# Side chains for a minibinder against a DUF2383 domain

A methionine sits near the end of a helix in the target, a DUF2383 domain-containing protein from Acetobacteraceae, with glutamates before it and a short loop just beyond. The binder is a 94-residue miniprotein. All structures and outcomes here come from computer prediction, and none is measured.

Target: MRRSVTNSENDAYEKMVAGLRHAEEAAEELAMHRSDPMFMQIATNVGQMRERIIRVGHMAAVKRVGMG

Starting binder: PNFKKELVLEKVKGNLTTIYEIYASDDRKSFILKMIRIERDPKKPKGAKPKIETYTYNPSKDQAKRNAKFAREFSKKSKKYTLLKDPLGYLDNQ

Structure prediction before any mutation:
């Protein structure tokens, strides 16, 4: 049985995902512009964290599955 | 899973050459990103072996799509082609 996510919990998950996505994208850009493997490693790690948070907070994503 | 090379980009800046390679699995659910750094030390004699470092990453699907899009856009602007084997001759021990 799936546990319901409260509005404030869902807001926190969404904030985490958005913040991680921005950091991930910035790190990717720096890695490619600076040819710096440290930033690509950071981007990859951040992307994995973002994906984990999305899986935990998937209730909000399920509610948004509509015909687009 | 079988990986197919989707994109290769070469960037040269001074004594540093960077090669970006993006591979995708046949089902396009898994990706490999490689960054190959070839750095010549300007203080060493011409013909000295460069420092070669290869970094391999397992990016998320979203990350790989963004990197491929960025690499394609950058490649169009630079109009350069990237050689996979040894663009500067350093990996080819003839």

Each mutant is built on and compared with the reference, the best design so far. Swaps are always in the binder.

## Mutant 1

Q: The starting binder has no reliable placement on the target. What do Y20P in strand 2 and Y55F in strand 4 do?

A: The pair comes out behind in the prediction. Placement stays uncertain, so contacts offer no explanation, though proline generally disrupts strands.

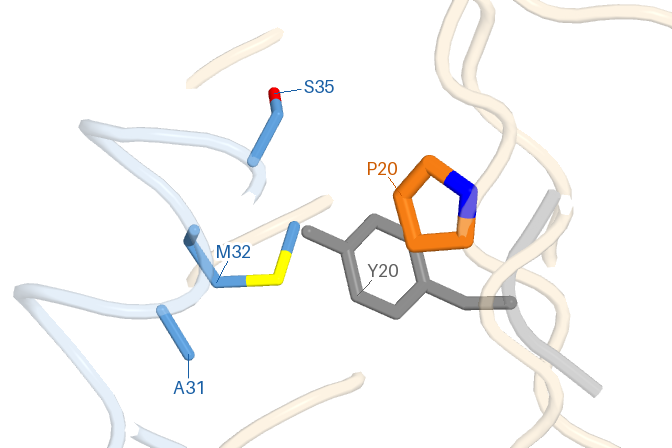
Y20P near target A31, M32 and S35, with the old side chain gray, the new one orange and target residues blue. Throughout, dashed lines are the polar contacts of just the one model drawn; the text follows the consensus of the predictions, so the two can differ.

## Mutant 2

Q: Still without defined contacts, how does Y20F fare alongside N67D in helix 1?

A: It falls behind in the prediction and remains unplaced. Either the missing hydroxyl or the added charge could be responsible.

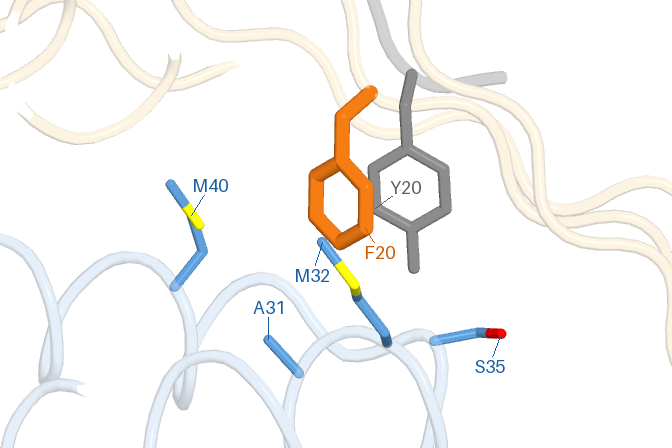
Y20F near target A31, M32, S35 and M40.

## Mutant 3

Q: What follows from T18V in strand 2 and Y57F in strand 4, each removing a hydroxyl with no established partner?

A: This mutant comes out ahead in the prediction and becomes the reference. A defined interface appears, with V18 against target S35 and F57 against target P37, M40 and Q41. A nonpolar ring plausibly suits that proline and methionine, but neither swap is tested alone.

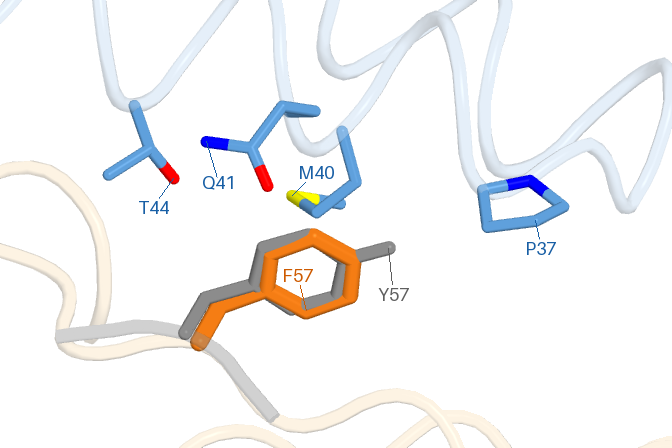
Y57F with target P37, M40, Q41 and T44.

## Mutant 4

Q: Binder L33 in strand 3 rests on target M40, and F74 in helix 1 on target M32 and H33. What about L33D with F74W?

A: The prediction puts it far behind, with no dependable binding position. A charge beside methionine may be costly, or the larger ring may not fit.

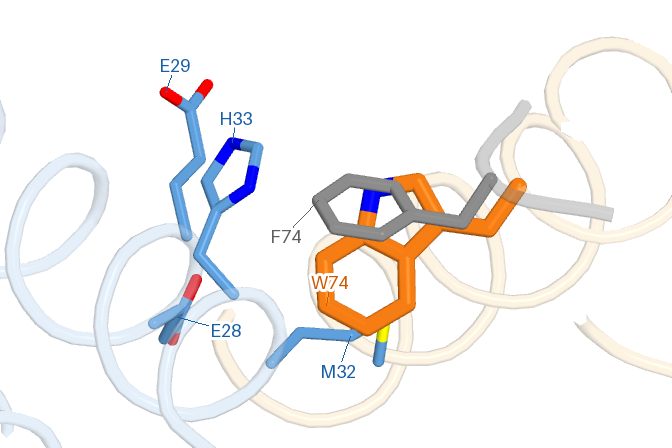
F74W laid onto the reference pose, with target E28, E29, M32 and H33.

## Mutant 5

Q: What does F74Q alone do, replacing the ring that lies on target M32 and H33?

A: It comes out about level, and the reference stays. Q74 has no lasting contact. Binder Y20 loses its hydrogen bond to the target's A31 backbone, and F70 leaves target E28 and E29, while binder M35 gains target M40. The ring at 74 appears dispensable.

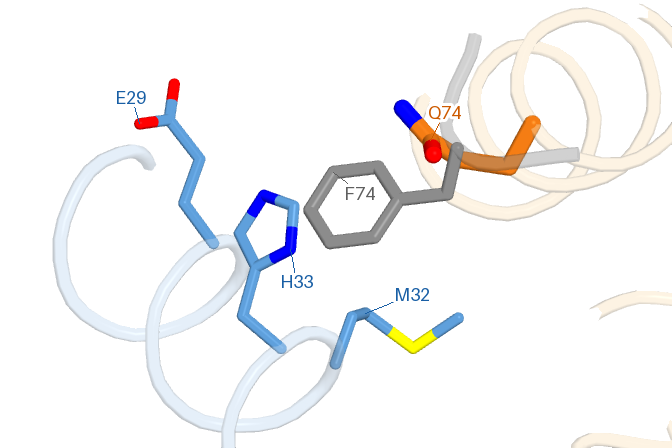
F74Q with target E29, M32 and H33.

## Mutant 6

Q: Binder F57 covers target P37, M40 and Q41, and loop residue N58 grazes target T44. How do F57L and N58Q fare?

A: They land far behind in the prediction, and placement becomes uncertain. Leucine may cover this patch less well than a flat ring, though N58Q could also contribute.

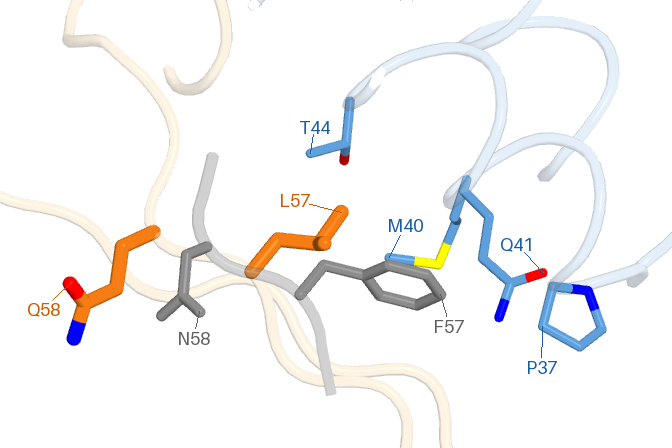
F57L and N58Q with target P37, M40, Q41 and T44.

## Mutant 7

Q: In helix 1, R66 forms salt bridges with target E24 and E28 and leans on E25, close to the target's like-charged R21 and R50. Binder A71 brushes target M32. What do R66S and A71W do?

A: The mutant ends up far behind in the prediction, without a settled pose. Serine cannot keep the salt bridges, and tryptophan may crowd M32.

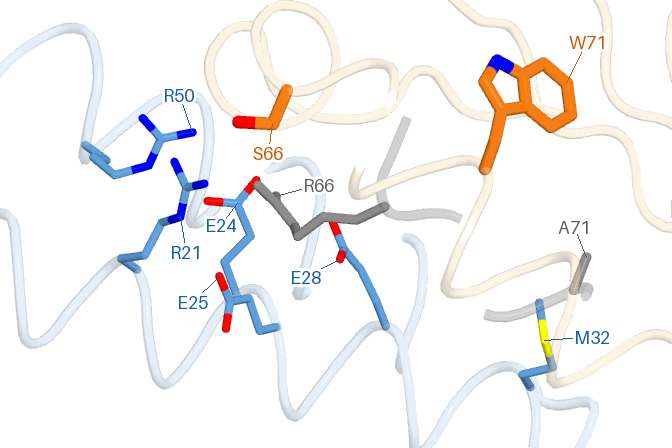
R66S and A71W laid onto the reference pose, with target R21, E24, E25, E28, M32 and R50.

## Mutant 8

Q: Binder K76 in helix 1 has no persistent target contact. Does K76E matter?

A: Yes, it comes out behind in the prediction. E76 also lacks a steady partner, so contacts do not explain this. Negative charge might be unwelcome near an acidic site.

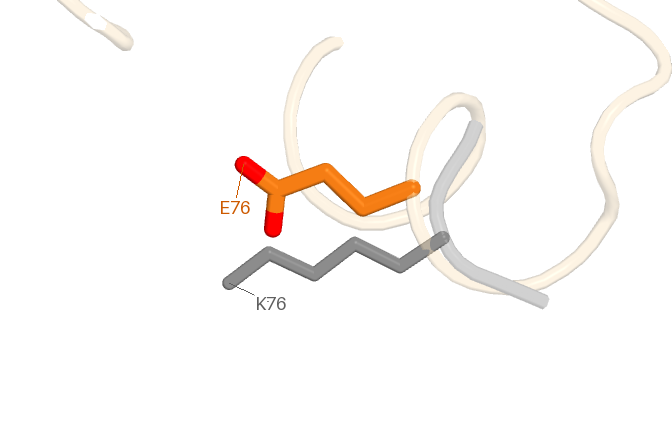
K76E, with no target residue close enough to draw.

## Mutant 9

Q: Binder K11 in strand 1 hydrogen-bonds to target S35 and the H33 backbone, while A71 skims target M32. What comes of K11N with A71M?

A: The prediction places it behind. M71 now packs against target M32, but N11 only grazes M32 and S35. Asparagine is probably too short to keep lysine's bonds.

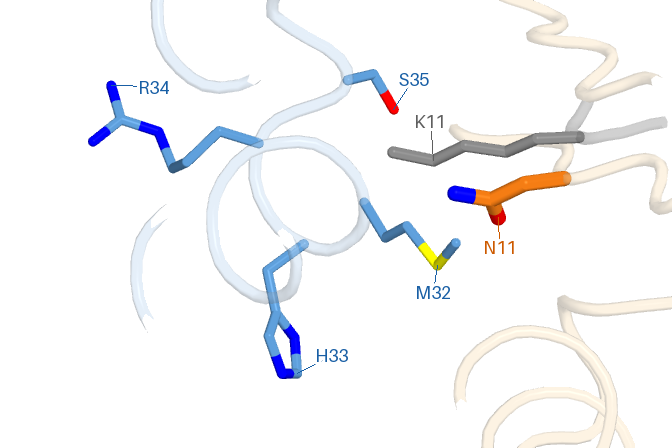
K11N with target M32, H33, R34 and S35.

## Mutant 10

Q: Binder Y81 in strand 5 hydrogen-bonds to the backbone of target M32. What is the effect of Y81Q?

A: This single swap comes out far behind in the prediction, leaving no trustworthy pose. Glutamine can donate hydrogen bonds too, so tyrosine's reach, rigidity or support of the fold probably matters.

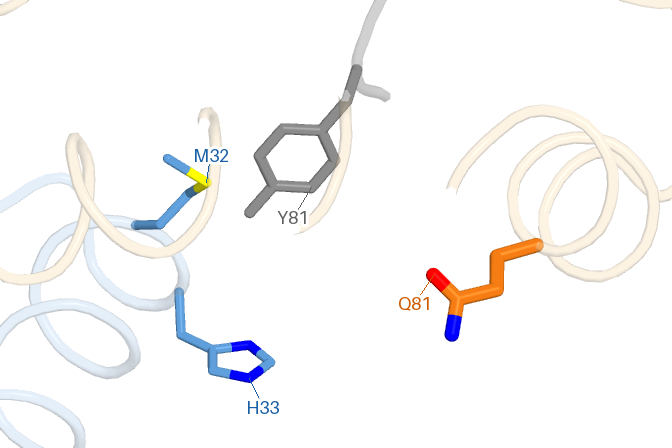
Y81Q laid onto the reference pose, with target M32 and H33.

## Mutant 11

Q: Binder V18 sits against target S35. How does the larger side chain of V18L fare?

A: It finishes behind in the prediction. L18 still touches S35, binder Y81 gains a bond to that serine, and binder M35 meets target M40. However, K11 loses the target's H33 backbone and F70 loses target E28, suggesting that the bulk shifts the fit.

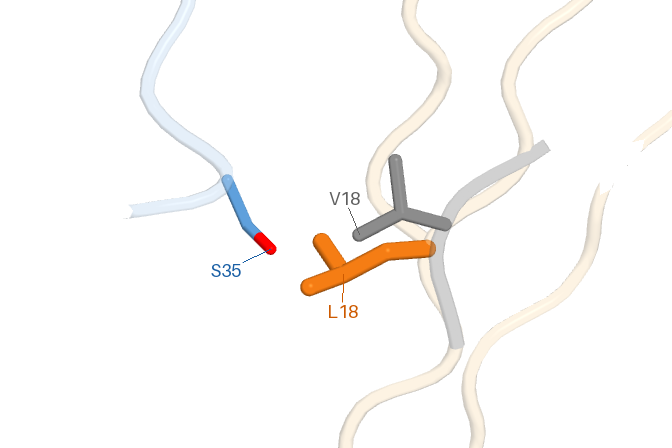
V18L with target S35.

## Mutant 12

Q: Binder Q63 in helix 1 touches target E24 and hydrogen-bonds to E24, E28 and the A43 backbone. F74 lies on target M32 and H33. What about Q63K with F74Y?

A: Together they fall far behind in the prediction, and the pose is lost. Lysine complements glutamates in charge but may not reproduce glutamine's bonding, or the new hydroxyl at 74 may interfere.

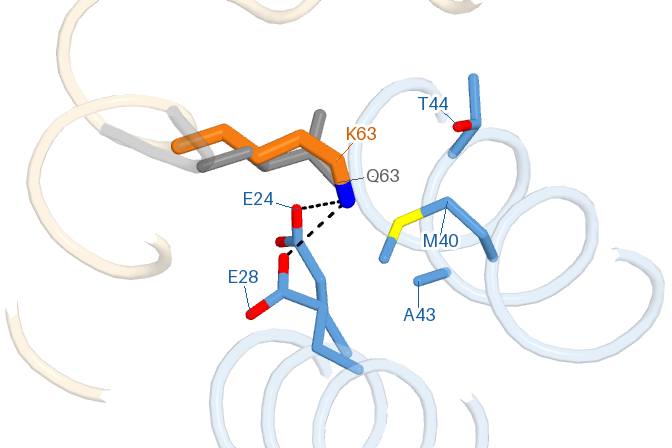
Q63K with target E24, E28, M40, A43 and T44.

## Mutant 13

Q: Binder N58 lightly touches target T44, and Q63 bonds to target E24, E28 and A43. What happens with N58D and Q63E?

A: The result is far behind in the prediction, with no reliable placement. Repulsion between E63 and the target's glutamates is a likely cause, though neither swap is isolated.

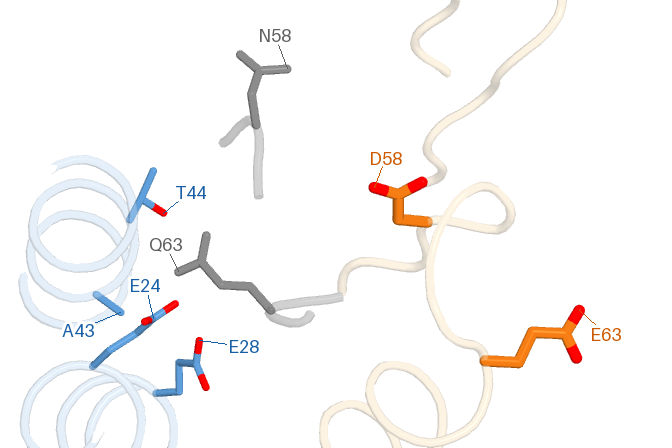
Q63E and N58D laid onto the reference pose, with target E24, E28, A43 and T44.

## Mutant 14

Q: Binder K11 bonds to target H33 and S35, and F57 covers target P37, M40 and Q41. Where do K11Y and F57D leave the design?

A: They leave it far behind in the prediction and without a clear pose. Aspartate seems ill suited to a largely nonpolar patch, and tyrosine may not reproduce lysine's bonds.

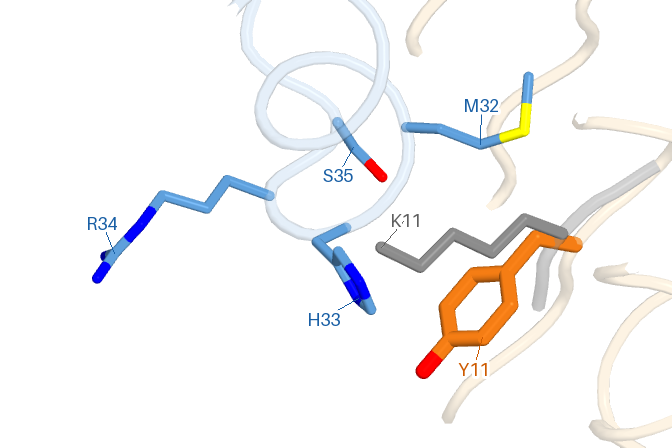
K11Y laid onto the reference pose, with target M32, H33, R34 and S35.

## Mutant 15

Q: Binder V18 touches target S35, and Q63 bonds to target E24, E28 and A43. What do V18T, restoring the starting residue, and Q63R do?

A: The pair comes out ahead in the prediction and becomes the reference. T18 keeps the S35 contact and adds a hydrogen bond. R63 packs against target E28 and A43, forms a salt bridge with E28, and bonds to T44 and the M40 backbone. Binder M35 gains target M40 and F74 gains target E29, while F57 loses target P37. Arginine's long, branched donor group may span this site better than lysine, but T18 could share the credit.

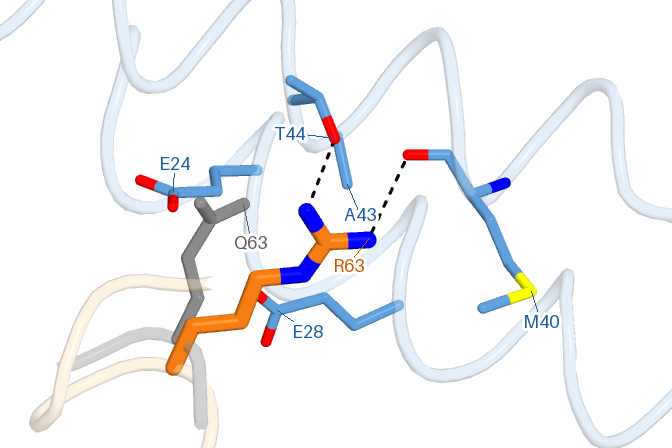
Q63R with target E24, E28, M40, A43 and T44.

## Mutant 16

Q: Binder N67 in helix 1 rests on target M32. What does N67I change?

A: It moves ahead in the prediction and is kept. I67 touches both target M32 and M40, and a hydrocarbon probably suits these methionines better than an amide. Binder K11 now packs on target H33, F57 trades target Q41 for P37, and R63 gains a salt bridge to target E24. Binder M35 and R63 both lose their M40 contacts.

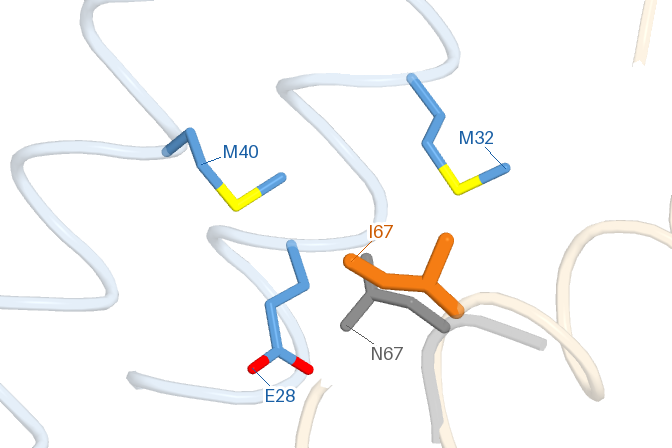
N67I with target E28, M32 and M40.

## What the target wants

Mutant 16 is the best design overall. Carrying Y57F, Q63R and N67I, it comes out far ahead of the start in the prediction, with a confidently modelled interface.

Final binder: PNFKKELVLEKVKGNLTTIYEIYASDDRKSFILKMIRIERDPKKPKGAKPKIETYTFNPSKDRAKRIAKFAREFSKKSKKYTLLKDPLGYLDNQ

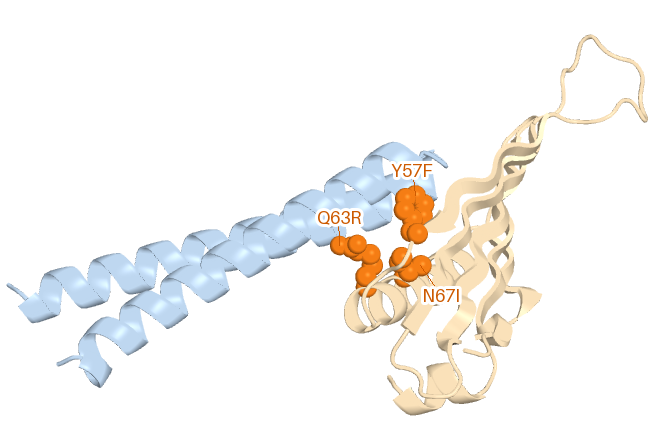
The final complex, target pale blue and binder pale orange, with side chains that differ from the start as orange spheres.

The predictions favor nonpolar cover for target M32, P37 and M40. Binder I67 touches both methionines and has support from a single swap. F57 covers P37 and M40, with L33, M35, Y55 and F70 adding packing around the patch. The ring at 74 seems optional.

They also favor arginines at binder 63 and 66, facing target E24 and E28. Around target M32, H33 and S35, they favor hydrogen-bond donors: binder K11, a compact T18, Y20, R37 and especially Y81.

The predictions disfavor leucine at binder 18, glutamate at 76 and glutamine at 81. Acidic residues at 33, 57, 63 or 67, and tryptophan at 71 or 74, also look best avoided, though that evidence comes only from paired swaps.